# Fitting a minibinder to a DUF3892 protein

How do you grip a surface where oily side chains sit among charges of both signs? Covering the oily patches can also take water away from charged groups, which then need new partners. That is the problem posed by our target, a DUF3892 domain-containing protein from unclassified Nitrososphaerota, possibly shown here as a single domain.

Target: MGEKWADYLVSAVEYGPGRRIERVMQHEDTGGELGEGTVIDRSTLASNISRGVRYATVFDASSKWRLGEAIRCHRVGSGNAIRTDENRAEYDHLGMLPELK

Starting binder, 87 residues: DDDDDDARITDVYFKFYDNRGIPWAEPYVAVYFRVLRPDGNWELWQFPGLSYAGKDLTDPKVRAKAKKEAKKVAKKLKKELKAKLAA

Here is the predicted structure of the unmutated complex.
């Protein structure tokens, strides 16, 4: 149907030191197709997730996409971690996404 | 950075995505690896696996065949993941 799976889908990630996300490529889910990619930084991504914006990973499959997993943000120590698994480790992890160019 | 056996792949499993109701997505079988790092943290690594575009992944016979094929691909993906973890 036209029901959205998420609000945005993440197709690529750039990690900095300590496996901390620097930037991601996101695509808006319009219900029928994914929009063009837009790069956002970690602080924007974390803020959006904490406000209830739904994020998941996605893999480019030429003419279509392959859906990944929901992206969660959880508090650890004095900050947060952004992960697709339910592990409460203090570093970010979005699984096997291509590096952002 | 010579600690090749510091991270261990402790499990492999598969998830079937039939993608009903998601027009931009194709049906496929994802391959997941659970990795245990030496510090006790674990990670879940999802690979895009095998495409099943044009197939009905709700059909048990299709799912059984897809799982067999995914197990074969998982051996190759495990080598790729080990190389990634060693870097």
């Amino acid at each position: 149907m036209g029901e959205k799976w998420a609000d945005y889908l993440v197709s690529a990630v750039e990690y900095g030191p300590g496996r901390r996300i620097e930037r991601v490529m996101q695509h808006e889910d319009t219900g029928g197709e994914l929009g063009e990619g837009t790069v956002i930084d970690r602080s924007t991504l974390a803020s959006n997730i904490s406000r209830g914006v739904r994020y998941a990973t996605v893999f480019d499959a030429s003419s279509k996409w392959r859906l990944g997993e929901a992206i969660r943000c959880h508090r650890v120590g004095s900050g947060n971690a952004i992960r697709t698994d339910e592990n409460r480790a203090e570093y970010d992890h979005l699984g096997m996404l291509p590096e952002l160019k | 950075d010579d600690d090749d056996d510091d991270a261990r792949i402790t499990d492999v499993y598969f998830k079937f995505y039939d993608n009903r109701g998601i027009p931009w997505a194709e049906p496929y079988v994802a391959v997941y690896f659970r990795v245990l790092r030496p510090d006790g943290n674990w990670e879940l690594w999802q690979f895009p696996g095998l495409s099943y575009a044009g197939k009905d992944l709700t059909d048990p016979k299709v799912r059984a065949k897809a799982k067999k094929e995914a197990k074969k691909v998982a051996k190759k993906l495990k080598k790729e993941l080990k190389a990634k973890l060693a870097a």

All structures and outcomes here are computed predictions, not measurements. Each trial mutates the binder and is compared with the working design, the best so far, which stays unless it is beaten.

## Strand 3 and the neighbouring loops

Suppose we swap in E43D: is that an upgrade? Prediction: yes. On the binder's third strand, the shorter acid keeps its contacts with target Y91 and H93 and adds a salt bridge to R83. That pairing seems to outweigh the nearby negative charge of target D85. E43D joins the working design.

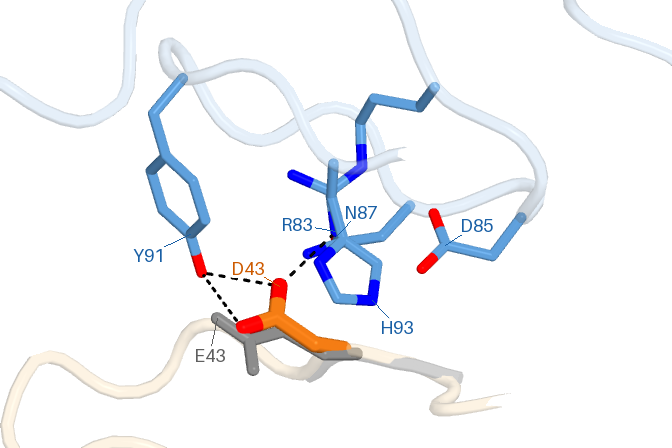
E43D near target R83, D85, Y91 and H93, with the old side chain gray, the new one orange and target residues blue. Throughout, dashed lines are the polar contacts of just the one model drawn; the text goes by what most predictions agree on, which may be fewer bonds.

Is G21N a gain, a loss or a wash? Prediction: a wash. The loop glycine only grazes target E3, and asparagine finds no steady partner.

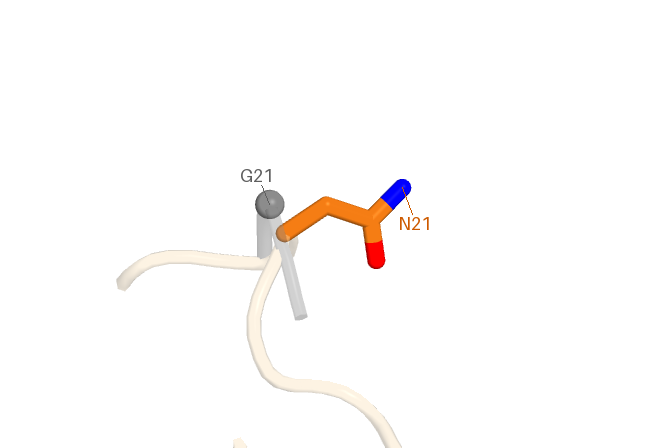
G21N, with no target residue close enough to draw.

Could N41D + D43A + L50F boost binding? Prediction: it likely stays level. Alanine at 43 gives up the bonds to target R83 and Y91, while D41 gains a salt bridge to target R19 and a hydrogen bond to N87. These changes may cancel. Loop position 50 hardly reaches the target either way.

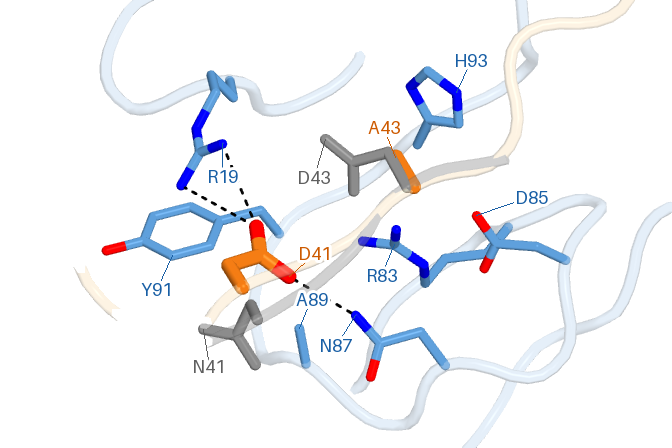
D43A and N41D near target R19, R83, N87 and Y91.

Would A25Y + Y28L + W42T improve our hit? Prediction: no, a setback. The new loop tyrosine reaches target W5 and L67, but leucine on strand 2 cannot make Y28's hydrogen bond to the L67 backbone. T42 keeps only N87 of its target partners, and binder residue 24 loses its bond to target D29. The blame cannot be divided.

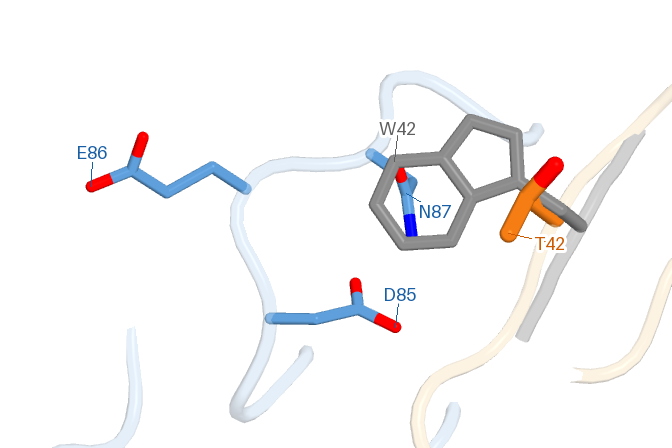
W42T beside target D85, E86 and N87.

Does A53E bind more tightly? Prediction: essentially no change. This loop alanine has no steady contact, and glutamate merely brushes target K64.

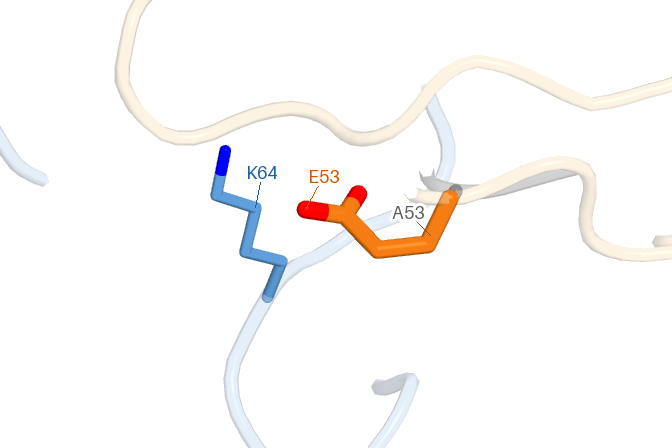
A53E near target K64.

## Around target F59, R66 and D85

Would Y28K + P48N + K84R be an upgrade? Prediction: no, a large downgrade. K28 still bonds to the target's L67 backbone, but the ring that lay against R66 and L67 is gone. N48 loses proline's backbone hydrogen bond to target R66. On the binder's helix, R84 adds a bond to the target's L97 backbone, apparently too little to compensate.

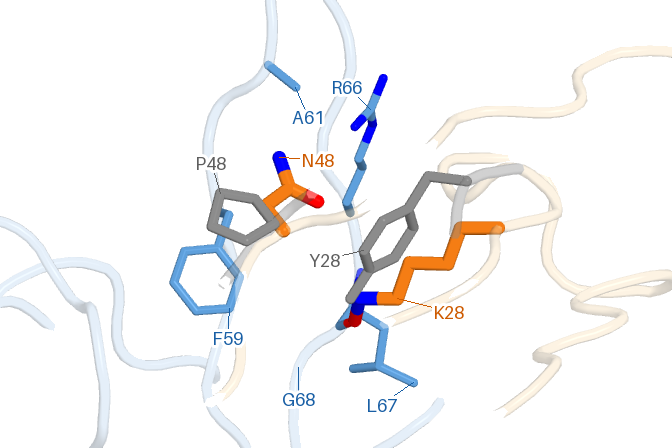
Y28K and P48N near target F59, R66 and L67.

Gain, loss or wash for W42R + L44V + A53E? Prediction: a gain. R42 and V44 preserve strand 3's backbone hydrogen bonds to target R83, N87, D85 and H93, although tryptophan's packing disappears. E53, neutral alone, now forms a salt bridge with target K64. Arginine may also suit the acidic neighbourhood, but no single mutation can claim the credit. All three carry forward.

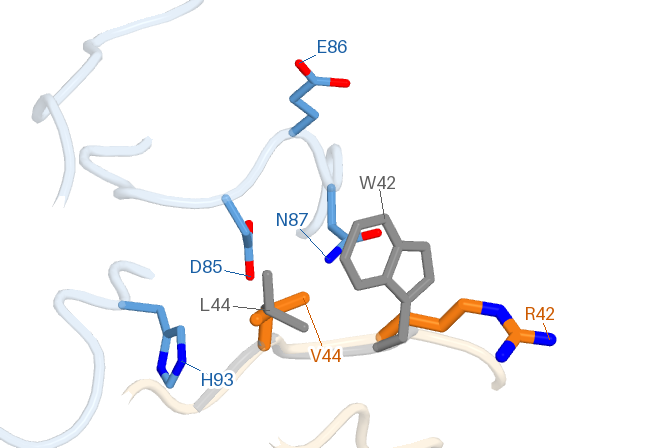
W42R and L44V beside target D85, E86, N87 and H93.

Might E26P + D43M + Q46A strengthen binding? Prediction: it likely weakens sharply, and the binder adopts a different pose. Proline has neither the backbone NH nor the charge of E26, which bonds to target W65 and R66. Methionine drops the salt bridge to target R83, and alanine leaves target F59 and G68. Several anchors vanish together.

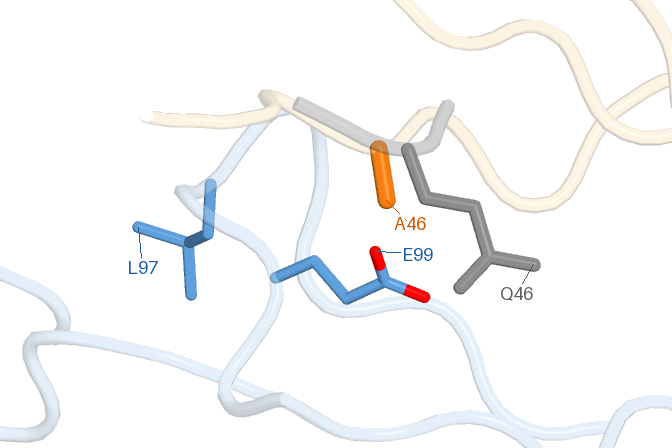
Q46A near target L97 and E99, with the old binder laid onto the new pose.

Is V44E an improvement on the working design? Prediction: no, a setback. The backbone bonds to target D85 and H93 survive, but an acid now sits against D85, where repulsion is plausible. Binder R42 also loses its backbone bond to target R83.

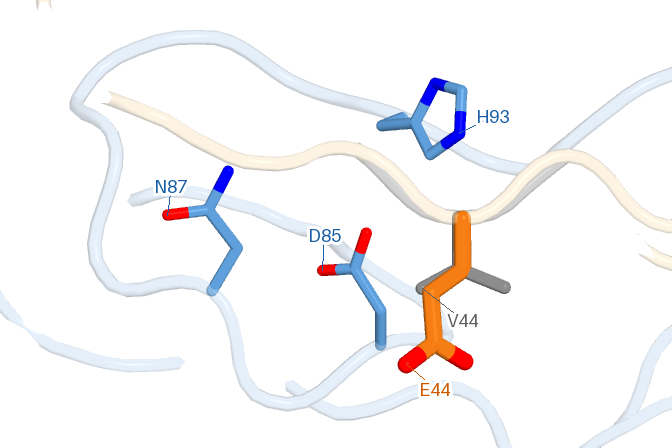
V44E near target D85, N87 and H93.

Does D43N tighten the grip? Prediction: no, binding is weaker. The similarly sized amide still hydrogen-bonds to target R83 and Y91, but the salt bridge goes, as does binder R42's bond to R83. Charge probably matters here; the earlier alanine may have been cushioned by its companion mutations.

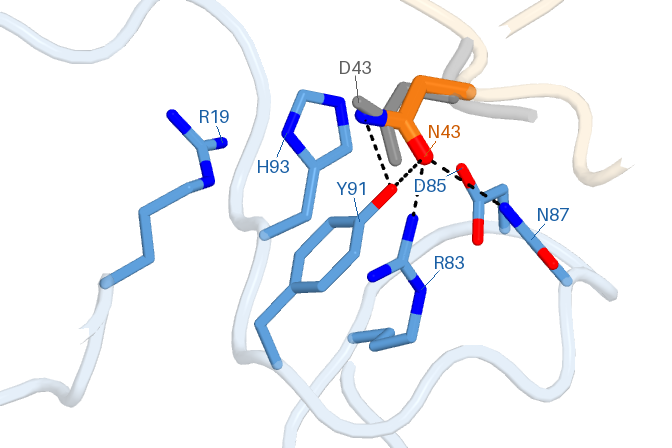
D43N among target R83, D85, Y91 and H93.

What if we swap in P48E? Prediction: a large downgrade. Glutamate still touches target F59 but, like asparagine before it, loses the backbone bond to R66. Proline's rigid ring probably holds this loop in the shape that bond needs.

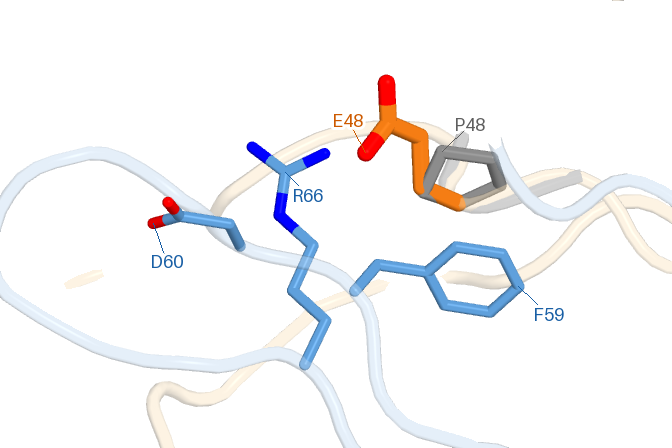
P48E near target F59, D60 and R66.

## Strand 1 and the loop that follows

Is Y17Q a gain, a loss or a wash? Prediction: a wash. On strand 1, tyrosine rests against target L67 and hydrogen-bonds to G68 and E69, while glutamine only skims them. The contacts do not explain why this costs so little.

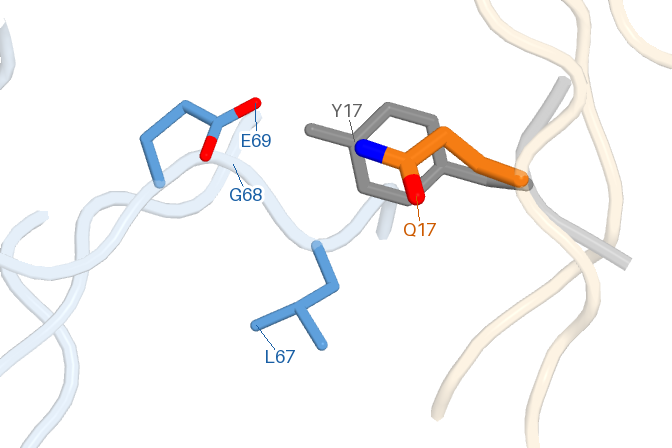
Y17Q beside target L67, G68 and E69.

Could Y17I + N41V + S51W boost binding? Prediction: it likely reduces it. I17 loses tyrosine's hydrogen bonds, V41 trades target Y91 for N87, and W51 settles against target R66. Since glutamine was tolerated at 17, the cost may lie elsewhere, perhaps in the lost links from binder E53 to target K64 and from R42 to R83.

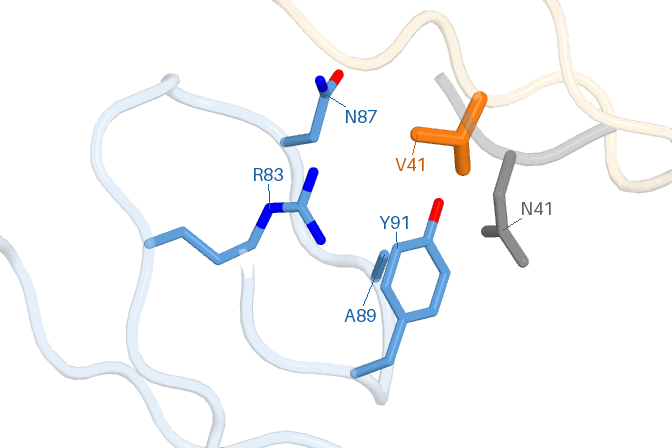
N41V near target N87, A89 and Y91.

Would E26K + R37F + R42A improve our hit? Prediction: no, a major setback. K26 loses the backbone bond to target W65 and the salt bridge to R66, putting a positive charge by K64. That is the likeliest culprit, though it is not isolated. F37, on strand 2, loosens contact with target Y91, while A42 keeps its backbone bonds.

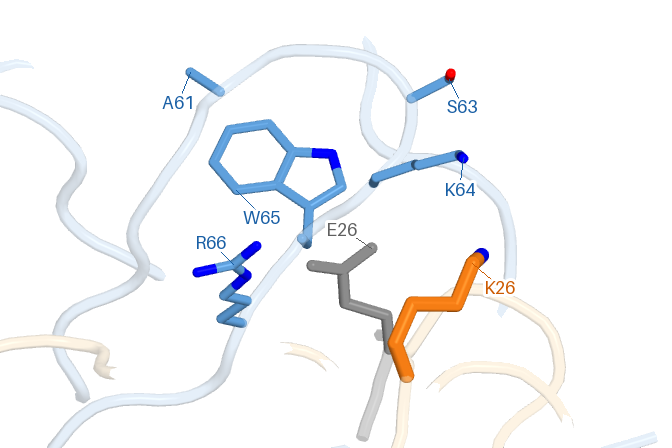
E26K near target K64, W65 and R66.

Does W24E + N41Y + Q46Y bind more tightly? Prediction: far more weakly, with no reliable placement on the target. W24 normally nestles among target L9, L34 and W65 and bonds to D29, an unwelcoming spot for an acid. The tyrosines might also crowd strand 3, but without a trustworthy structure both ideas are conjecture.

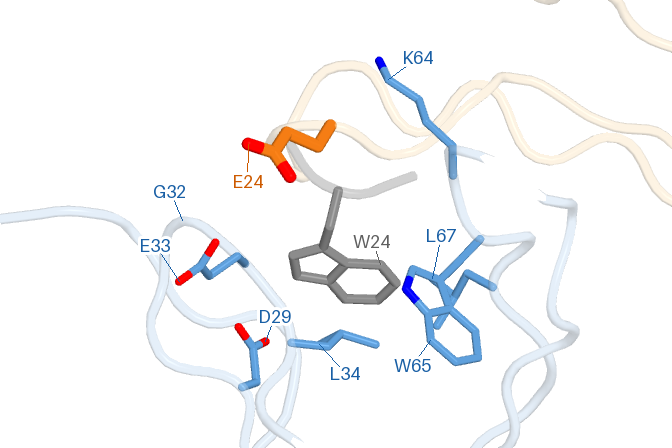
W24E near target D29, L34 and W65, with the variant laid onto the earlier design's pose.

Suppose we try G21N + P23K + W24Y: an upgrade? Prediction: yes. Y24 keeps the bonds to target D29 and W65 and the contacts with L9 and L34, and adds L67. K23 meets target G2 and bonds to K64 through its backbone. N21, idle on its own, now hydrogen-bonds to target E3. The loop seems to resettle as a unit, and all three carry forward despite the loss of binder E53's salt bridge.

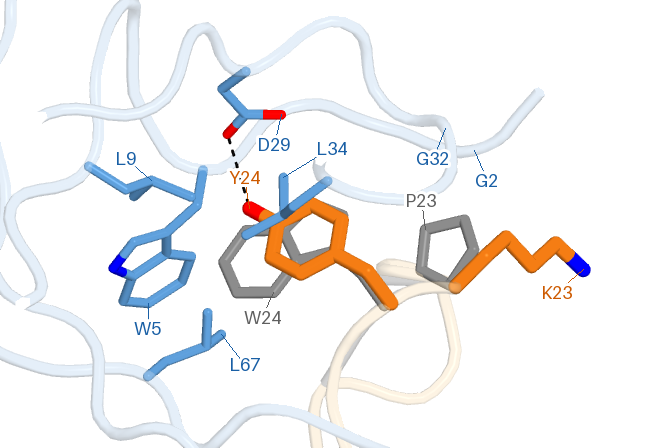
W24Y and P23K near target G2, L9, D29, L34 and L67.

Gain, loss or wash for Y17V + N19G + E26W? Prediction: a heavy loss. V17 falls out of contact, and G19 gives up target L67. W26 keeps the backbone bond to target W65 but cannot form a salt bridge with R66, a loss shared by every replacement tried at 26. Binder N21's hold on target E3 also loosens.

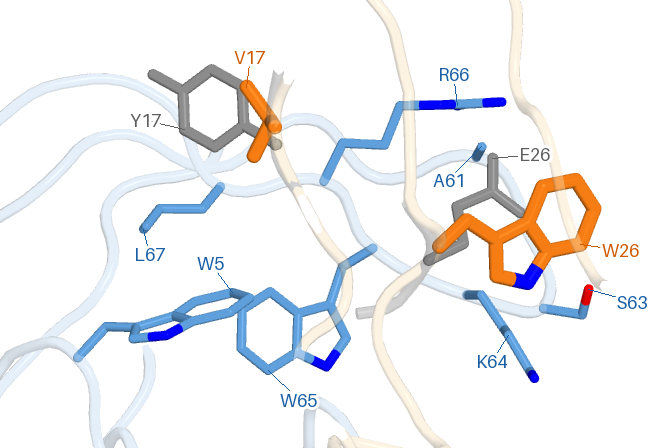
E26W and Y17V near target W5, W65, R66 and L67.

Could A25L boost binding? Prediction: it likely reduces it. Leucine extends alanine's contact with target L67 to W65 and R66. However, binder Y17, N19 and N21 lose contacts with target W5, L67 and E3, respectively. The extra bulk probably displaces the loop.

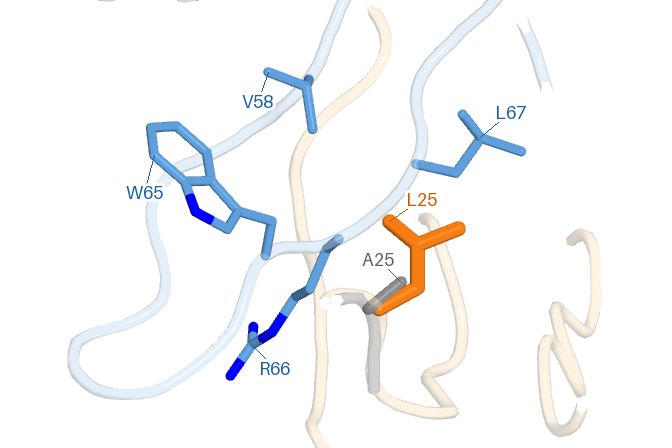
A25L against target W65, R66 and L67.

## What this target wants

The best design carries G21N + P23K + W24Y + W42R + E43D + L44V + A53E. It is predicted to bind far better than the start, with a confidently modelled interface.

Final binder: DDDDDDARITDVYFKFYDNRNIKYAEPYVAVYFRVLRPDGNRDVWQFPGLSYEGKDLTDPKVRAKAKKEAKKVAKKLKKELKAKLAA

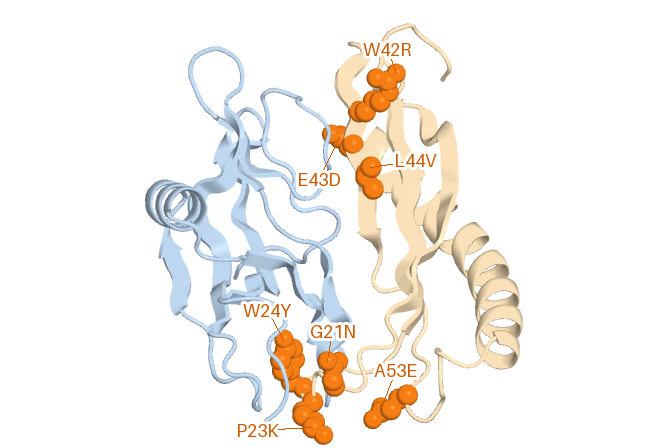
The final complex, with the target pale blue, the binder pale orange and side chains that differ from the start as orange spheres.

Along the target's W65 strand, the predictions favor an aromatic hydrogen-bond donor at binder position 24, facing D29, a small residue at 25, and glutamate at 26 to pair with R66. They also favor keeping binder Y28 against L67 and P48 against F59, though Y28 was only changed in combination.

On the binder's third strand, they favor aspartate at 43 for target R83, an uncharged residue such as valine at 44, and intact backbone hydrogen bonds from 42 and 44. Binder W45, F47 and K84 cover target M96, but their individual worth is untested.

The changes to avoid, by these predictions, are an acid at 44 or 48, extra bulk at 25, and probably an acid at 24 or the loss of one at 26. A new contact can cost more than it earns if it disturbs its neighbours.